User: The target is a DUF302 domain-containing protein from Gammaproteobacteria.

Target sequence: MVALWAPTAVLAGDGMTIVDSRFGVAETEQRLVEAIEAKGMGVMAQVDHRANARSVDLDMPPTRVVIFGNPLGGTQLMKCVPTVAIDLPMKMLIWQDGETVRIAYNRAEYLVERHGIGDCAAPVQAKMKQALDGLAHTAAGD

Starting minibinder sequence: QYDEVLAIAERSKNPEVRRKGRIYYDGLMELEAELANGGDPDEYRYKARYIINAFIRLFERHGLDPTLVYALLQ

A model of the two together, with the target as the first chain:
């Protein structure tokens, strides 16, 4: 019998950053949207998972996804490696985790490694990292 | 011209208008600084349009006259 070592390849939260918000889910989302707009990006979609659950007679804690970005950066990354398109536009998760409201997002470094981008469009990679990190802290009240 | 739009927002009795007005104005000033430090003019124009549109929505949602904000798109 060969024991296959399943790689412990991905830990919960590996590739993501999670920060705690000082505010409720709705206010955290409002702060995030405002910060996105103030940086000259568009909000392309907002997903309300709790409302979706309720539409089929289920419930869950408040859980929101904000999908955002602009084509200036995204196009350059997709021209490097087309598979990155599955992870764009950028997005952030905001959810009620017991008494704590949390924000999670995929780190820029994770996306670069996942898709084998290397140093292609490196200035865009740096801008994406700065935007993700800065938006999360602004939304959280830091 | 941006200063005039901010002044209108800051005179509002609505604290939401004052708060968001400052946020969007600061975003435009940050873009201006990036441009002055050698940033890409096409990137500036593209991003500024998003911020100006957010300003327009703020004024319209709260019953303010957005004419001066629309002028920024010119």
């Amino acid at each position: 019998m060969v024991a296959l070592w399943a790689p412990t390849a991905v830990l919960a939260g590996d590739g993501m950053t999670i920060v705690d918000s000082r505010f409720g889910v709705a206010e955290t989302e409002q702060r995030l949207v405002e910060a996105i707009e103030a940086k000259g990006m568009g909000v392309m979609a907002q997903v309300d998972h709790r409302a979706n659950a309720r539409s089929v007679d289920l419930d869950m804690p408040p859980t929101r996804v904000v999908i955002f970005g602009n084509p200036l950066g995204g196009t350059q990354l997709m021209k490097c490696v087309p598979t990155v398109a599955i992870d764009l536009p950028m997005k952030m998760l905001i959810w009620q985790d017991g008494e704590t409201v949390r924000i999670a997002y995929n780190r820029a470094e994770y996306l670069v490694e996942r898709h084998g981008i290397g140093d292609c469009a490196a200035p865009v990679q740096a801008k994406m990292k700065q935007a993700l990190d800065g938006l999360a802290h602004t939304a959280a009240g830091d | 011209q941006y200063d005039e739009v901010l002044a209108i927002a800051e005179r509002s009795k609505n604290p939401e208008v004052r708060r968001k007005g400052r946020i969007y104005y600061d975003g435009l000033m940050e873009l201006e600084a990036e441009l002055a430090n050698g940033g890409d003019p096409d990137e500036y124009r593209y991003k500024a349009r998003y911020i100006i549109n957010a300003f327009i929505r703020l004024f319209e949602r709260h019953g303010l006259d957005p004419t001066l904000v629309y002028a920024l798109l010119q």

All structures and binding effects here are computed and await experimental confirmation.

The binder's Tyr24 hydrogen-bonds to target Glu37 and rests on Ala38, while its Tyr50 covers target Gly40, Met41 and Gly42. Is Y24K+Y50L predicted to improve on this starting baseline?

Reply: No, it is a predicted step backward. The variant has no reliable placement on the target. Losing both aromatic rings may remove useful packing, but their effects cannot be separated.

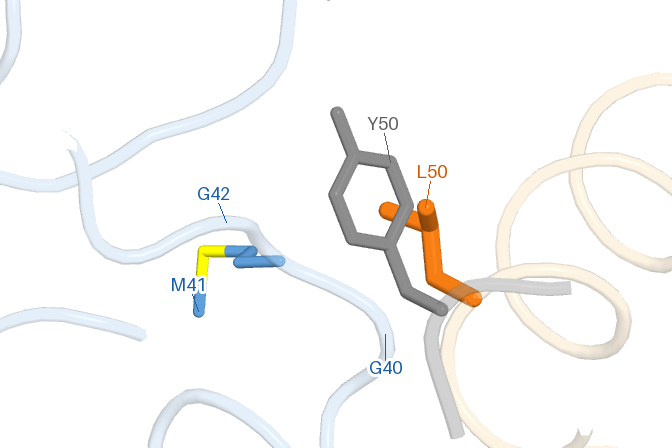
Y50L is shown by target Gly40, Met41 and Gly42, with the old side chain gray, the new one orange and target residues blue. Throughout, dashed lines are the polar contacts of just the one model drawn; the description keeps to bonds found in a majority of the models.

User: Binder Glu16 grazes target Gln30, and binder Tyr46 leans on target Leu72. How does E16Y+Y46L change binding?

Reply: It leaves predicted binding about as is, so the baseline stays. Tyr16 brushes target Gln30 and Glu34, and Leu46 meets target Asn70 and Leu72, while binder Tyr24 leaves target Ala38. Leucine seems able to supply the hydrophobic contact at position 46.

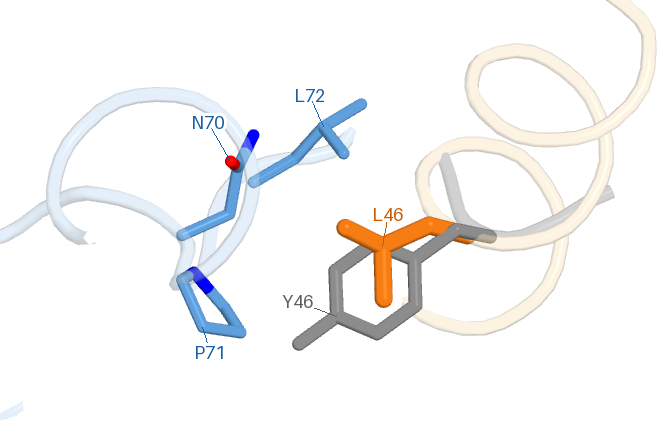
Y46L is shown beside target Asn70, Pro71 and Leu72.

User: On the binder's third helix, Lys47 lies against target Gly40 and Ala54 against target Glu37. Will the target be bound less tightly after K47H+A54H?

Reply: Yes, less tightly, by prediction. His47 and His54 hydrogen-bond to the target backbone at Gly40 and Met41, respectively. However, binder Lys20 and Arg57 lose their salt bridges and Tyr24 loses its packing on target Ala38, which may outweigh the gains.

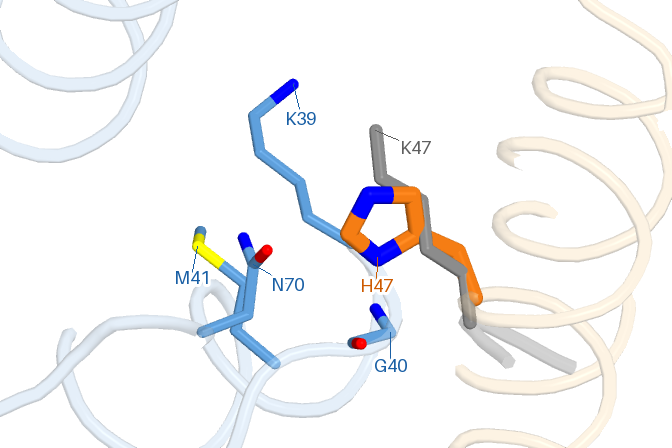
K47H is shown with target Lys39, Gly40, Met41 and Asn70.

User: Binder Glu30 just reaches target Lys39, and binder Arg57 forms a salt bridge with target Glu37. Is E30K+R57E tolerated without loss of affinity?

Reply: No, predicted affinity is lost. The bound arrangement becomes uncertain. Each reversal would put like charges near each other, a plausible cause.

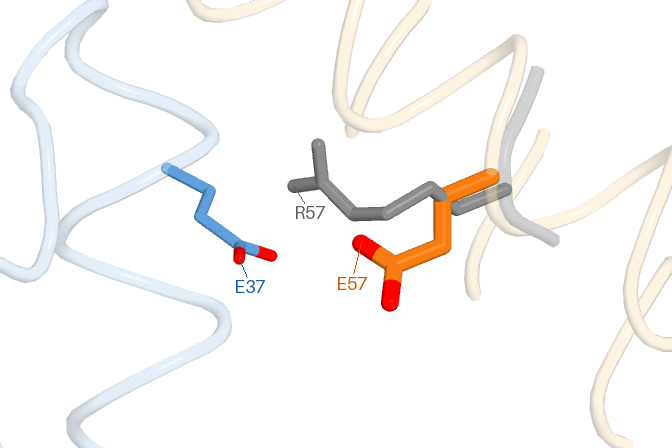
R57E is shown next to target Glu37.

User: On the binder's second helix, Lys20 packs and pairs with target Glu34, and Tyr24 contacts target Glu37 and Ala38. Would ordering K20R+Y24G give me a better binder?

Reply: No, a far worse one is predicted. No convincing complex emerges. Arginine keeps the charge, whereas glycine removes the ring and tends to loosen helices, so I suspect Y24G, though it is not tested alone.

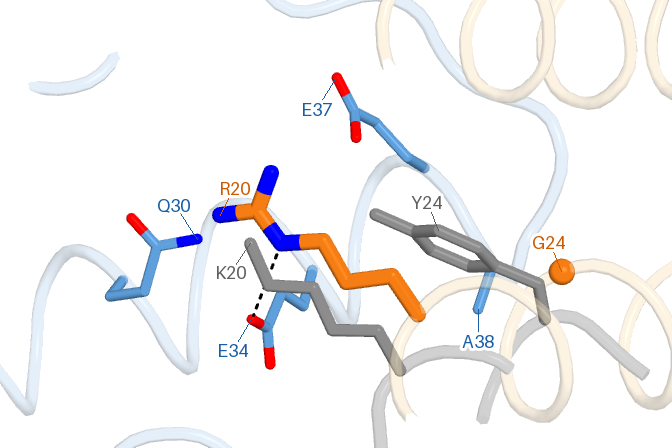
K20R+Y24G is shown with target Gln30, Glu34, Glu37 and Ala38.

User: Binder Ile51 sits against target Ala38 and Gly40, and binder Lys20 pairs with target Glu34. Is K20Y+I51D predicted to bind more strongly?

Reply: No, it is expected to bind far more weakly. Its contacts cannot be assigned reliably. The swaps remove a favorable charge and put a carboxylate on a small nonpolar patch, where shedding water is probably costly.

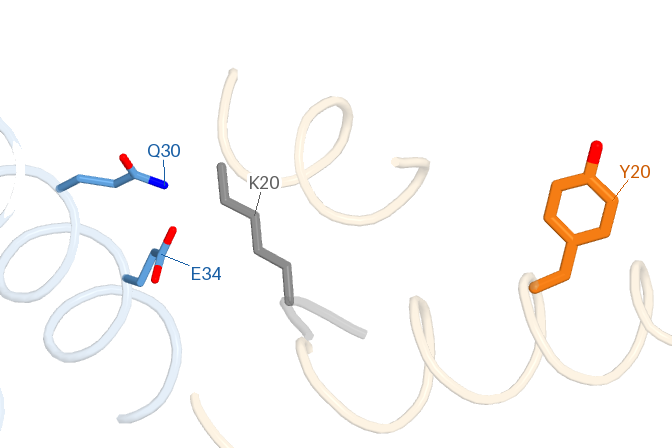
K20Y, overlaid on the earlier design's pose, is shown near target Gln30 and Glu34.

User: The binder's Tyr24 contacts target Glu37 and Ala38, its Tyr46 target Leu72, and its Tyr50 target Gly40 through Gly42. Is Y24T+Y46E+Y50H an improvement on the baseline?

Reply: No, the prediction is a large step backward. The binder finds no dependable position. Replacing three tyrosines with smaller polar residues probably strips packing from both contacting helices.

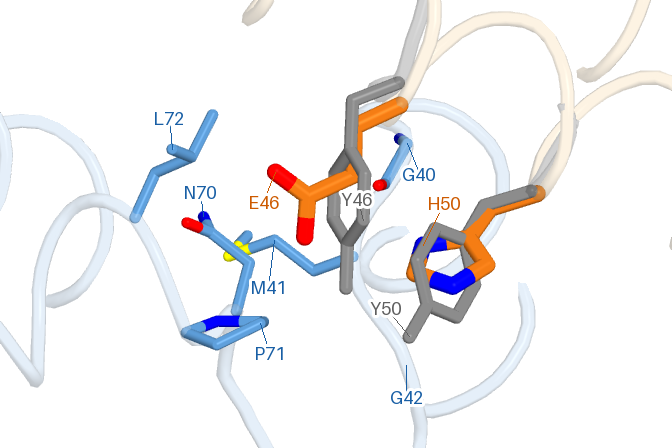
Y46E+Y50H is shown with target Gly40 through Gly42 and Asn70 through Leu72.

User: Binder Tyr50 and Ile51 together cover target Ala38 and Gly40 through Gly42. What does Y50Q+I51K do to binding?

Reply: It sharply erodes predicted binding. No trustworthy arrangement results. Lysine's charge may suit the patch beneath Ile51 poorly, although losing the neighboring ring could also contribute.

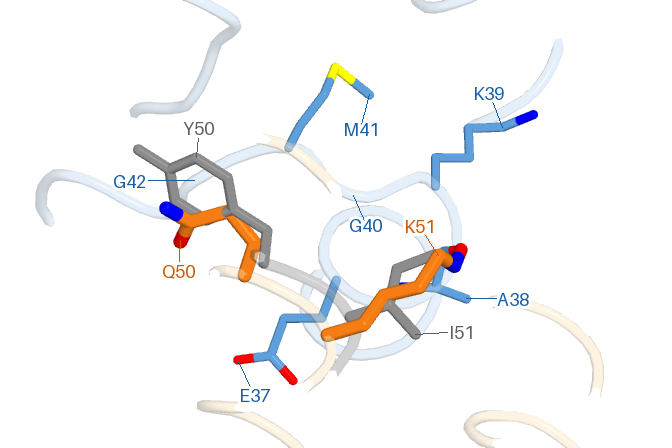
Y50Q+I51K is shown along target Glu37 through Gly42.

User: Binder Tyr24 hydrogen-bonds to target Glu37, and binder Lys47 rests on target Gly40. Will the target be held less tightly after Y24F+K47E?

Reply: No, about equally tightly in the prediction, and the baseline is unchanged. Phe24 keeps the contact with target Ala38 without the hydrogen bond. Glu47 stays on target Gly40 and adds a salt bridge to Lys127. Either the hydroxyl matters little or the new bridge offsets its loss.

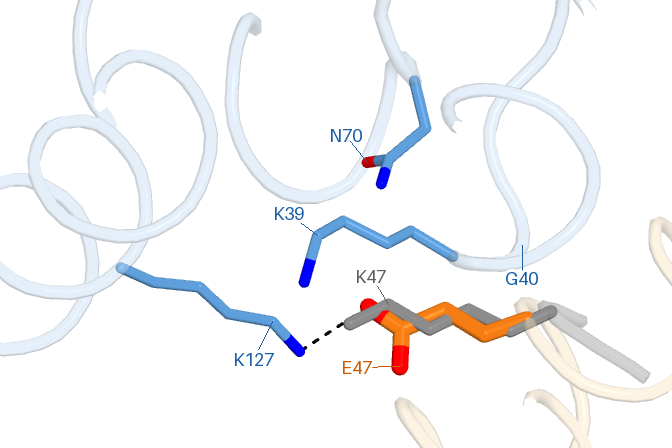
K47E is shown with target Lys39, Gly40, Asn70 and Lys127.

User: The binder's Lys20 pairs with target Glu34, its Tyr50 covers target Gly40 through Gly42, and its Ala54 touches target Glu37. Is K20R+Y50N+A54T tolerated?

Reply: Yes, and predicted affinity even improves, making this the new baseline. Arg20 keeps the salt bridge, Asn50 hydrogen-bonds to the backbone of target Gly40, and Thr54 rests on target Glu37, although binder Arg57 loses its bridge. A short amide may suit the exposed backbone around glycine, but no single swap can take the credit.

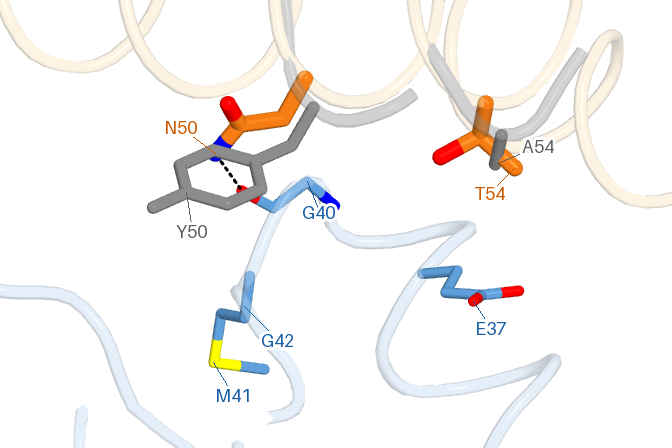
Y50N+A54T is shown with target Glu37, Gly40, Met41 and Gly42.

User: The binder's Arg19 pairs with target Glu34, its Glu30 skims target Lys39, and its Ile51 contacts target Ala38 and Gly40. Would R19D+E30R+I51V give me a better binder than I have now?

Reply: No, a much worse one is expected. Its placement is unresolved. Both charge reversals could repel their target neighbors, and valine may fill the nonpolar contact less well.

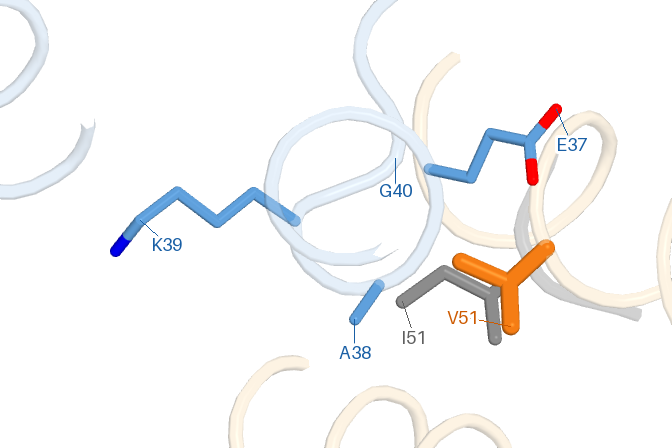
I51V is shown beside target Glu37 through Gly40.

User: Binder Asp42 scarcely reaches target Leu72, and Val69, on the binder's fourth helix, has no lasting target contact. Is D42E+V69A predicted to bind more strongly?

Reply: Yes, computed binding is stronger, and both swaps join the baseline. Glu42 still only grazes target Leu72, and Ala69 makes no steady contact, so the contacts do not explain the gain. Both new residues generally favor helices more, which might help.

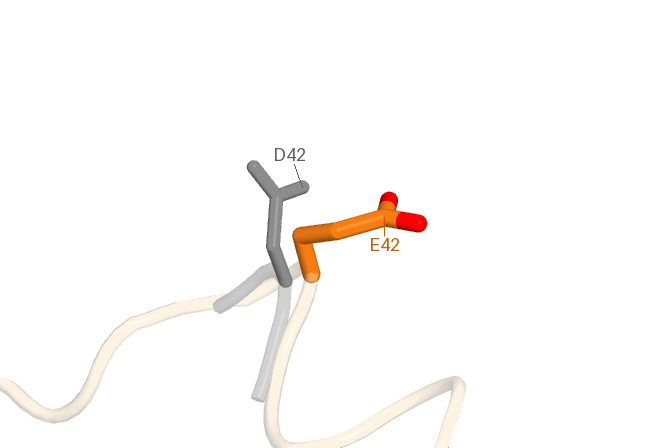
D42E is shown with no target residue close enough to draw.

User: In this baseline, binder Glu16 lies near the like-charged target Glu34, and binder Thr54 touches target Glu37. Is E16Y+T54N an improvement?

Reply: No, it is a large predicted setback. Tyr16 brushes target Gln30, and Asn54 stays on target Glu37. Binder Arg20 gains a bridge to that glutamate, but binder Tyr24 loses its packing on target Glu37 and Ala38, and binder Arg19 approaches the like-charged target Arg31. These shifts may outweigh the relief of repulsion at position 16.

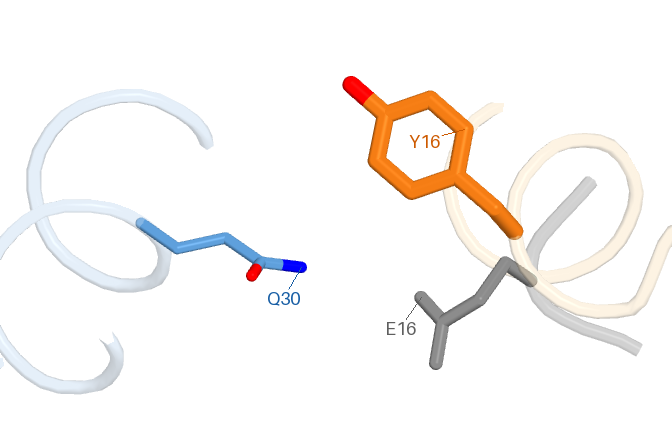
E16Y is shown near target Gln30.

User: Binder Arg19 pairs with target Glu34, and binder Arg57 again pairs with target Glu37. Binder Glu43 touches target Leu72 and bridges to Lys127. How does R19N+E43W+R57H change binding?

Reply: It severely erodes modelled binding. Trp43 spreads over target Asn70, Leu72, Gly73 and Lys127, but Asn19 hardly reaches target Glu34 and His57 has no stable contact. The added packing apparently cannot replace the lost salt bridges.

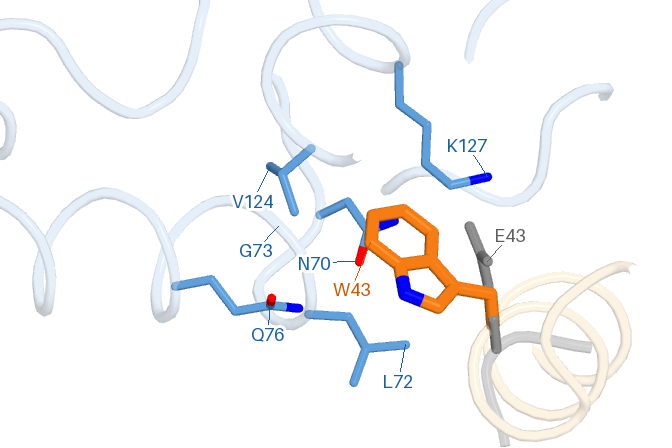
E43W is shown among target Asn70, Leu72, Gly73, Gln76, Val124 and Lys127.

User: The binder's Glu16 is near target Glu34, its Tyr24 now lies across target Glu34, Glu37 and Ala38, and its Thr54 meets target Glu37. Will binding be less tight after E16S+Y24V+T54H?

Reply: Yes, far less tight, according to the prediction. His54 still touches target Glu37, but Ser16 and Val24 make no lasting contact. Valine is probably too short to replace the ring, though the other swaps may share the blame.

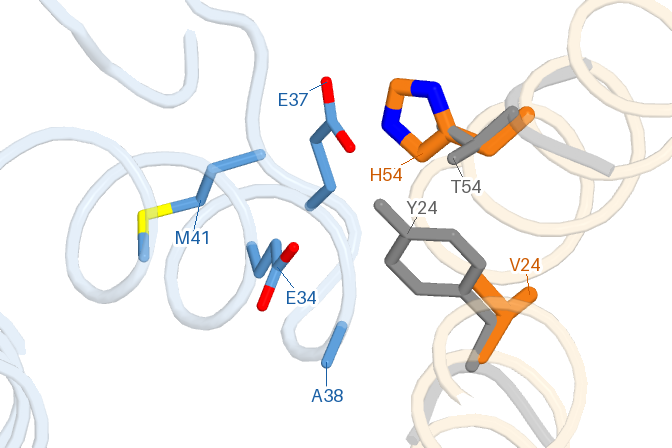
Y24V+T54H is shown with target Glu34, Glu37, Ala38 and Met41.

User: Binder Arg19 and Arg57 bridge to target Glu34 and Glu37, respectively, and binder Tyr24 hydrogen-bonds to the latter. Is R19N+Y24H+R57K tolerated without loss of affinity?

Reply: No, much of the predicted affinity is lost. His24 still rests on target Glu37 and Ala38, but Asn19 and Lys57 disengage, and binder Glu43 and Thr54 lose packing. The missing bridges probably matter, and lysine may lack arginine's reach at position 57.

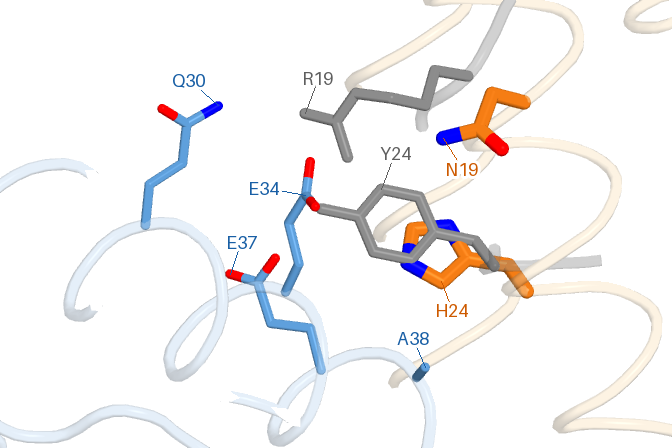
R19N+Y24H is shown with target Gln30, Glu34, Glu37 and Ala38.

User: Binder Glu30 and Glu42 make only glancing contact with target Lys39 and Leu72, respectively. Would ordering E30Q+E42R give me a better binder?

Reply: No, it is predicted to be worse. Arg42 settles against target Leu72, while Gln30 makes no steady contact. The contacts offer no clear cause, though a more positive binder may be less suited to target Lys39 and Lys127.

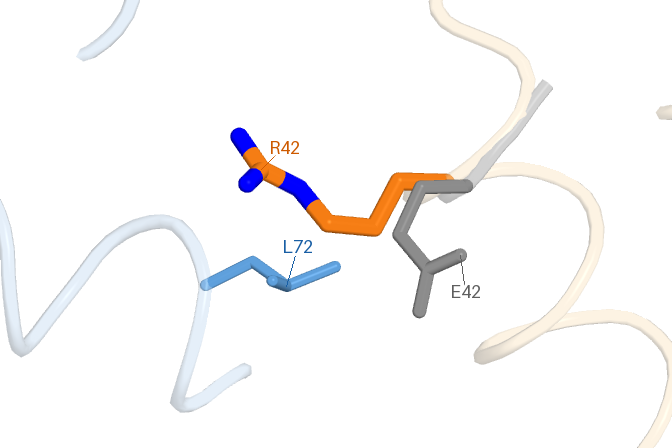
E42R is shown beside target Leu72.

User: Binder Lys47 touches target Gly40, and binder Ile51 covers target Ala38 and Gly40. Is K47R+I51K predicted to bind more strongly?

Reply: No, predicted binding is far weaker. There is no well-defined complex. Every variant with a charge at position 51 fares similarly, suggesting a need for a nonpolar residue, although each carries another swap.

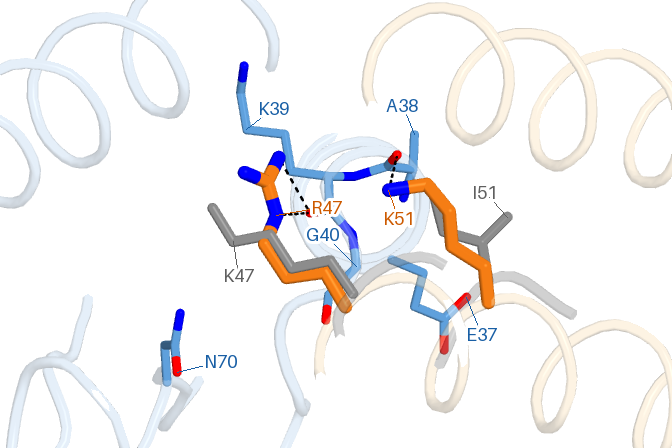
K47R+I51K is shown with target Glu37 through Gly40 and Asn70.

User: Neither Gly39, in a binder loop, nor Arg61, on its third helix, has a steady target contact. Is G39E+R61K an improvement on the baseline?

Reply: Yes, it is a predicted improvement, and both swaps are kept. Glu39 forms a salt bridge with target Lys127, while Lys61 makes no lasting contact. Binder Arg20 also gains a bridge to target Glu37, and binder Glu43 a hydrogen bond to target Asn70. The loop's new charge pair plausibly helps, but it is not tested alone.

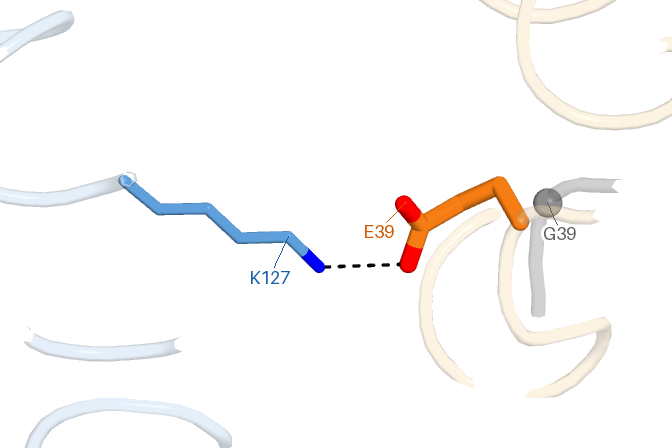
G39E is shown next to target Lys127.

User: Which design is best overall?

Reply: The design carrying K20R+G39E+D42E+Y50N+A54T+R61K+V69A is predicted to bind far better than the start, with a confidently modelled interface.

Its sequence is: QYDEVLAIAERSKNPEVRRRGRIYYDGLMELEAELANGEDPEEYRYKARNIINTFIRLFEKHGLDPTLAYALLQ

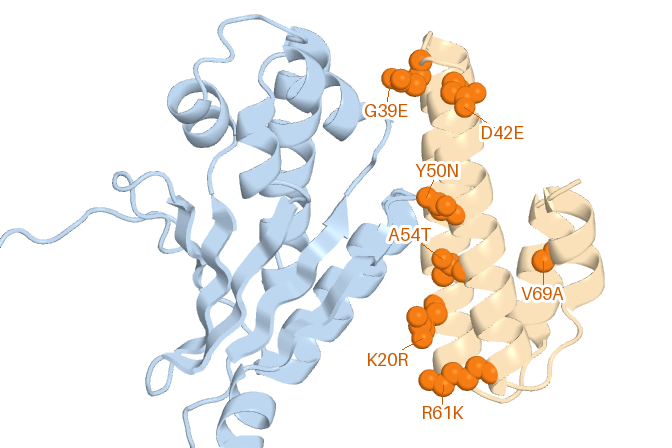
The whole final complex is shown with the target pale blue, the binder pale orange and side chains that differ from the start as orange spheres.

User: What does this target want from a binder?

Reply: The predictions favor complementary charges around a small packed center, though the swaps come in groups and individual roles are inferred. Arginines at binder positions 19, 20 and 57 meet target Glu34 and Glu37, while glutamates at binder positions 39 and 43 meet target Lys127.

Between them, the favored binder has tyrosine, or possibly phenylalanine, at 24 against target Ala38, and isoleucine at 51 over target Ala38 and Gly40. Its Asn50 hydrogen-bonds to the target backbone, a compact residue such as threonine at 54 rests on target Glu37, and tyrosine or leucine at 46 covers target Leu72.

The predictions argue against a charge at binder position 51, a short side chain at 24, histidine or asparagine at 54, and removing or reversing the charges that form salt bridges, even in exchange for more packing.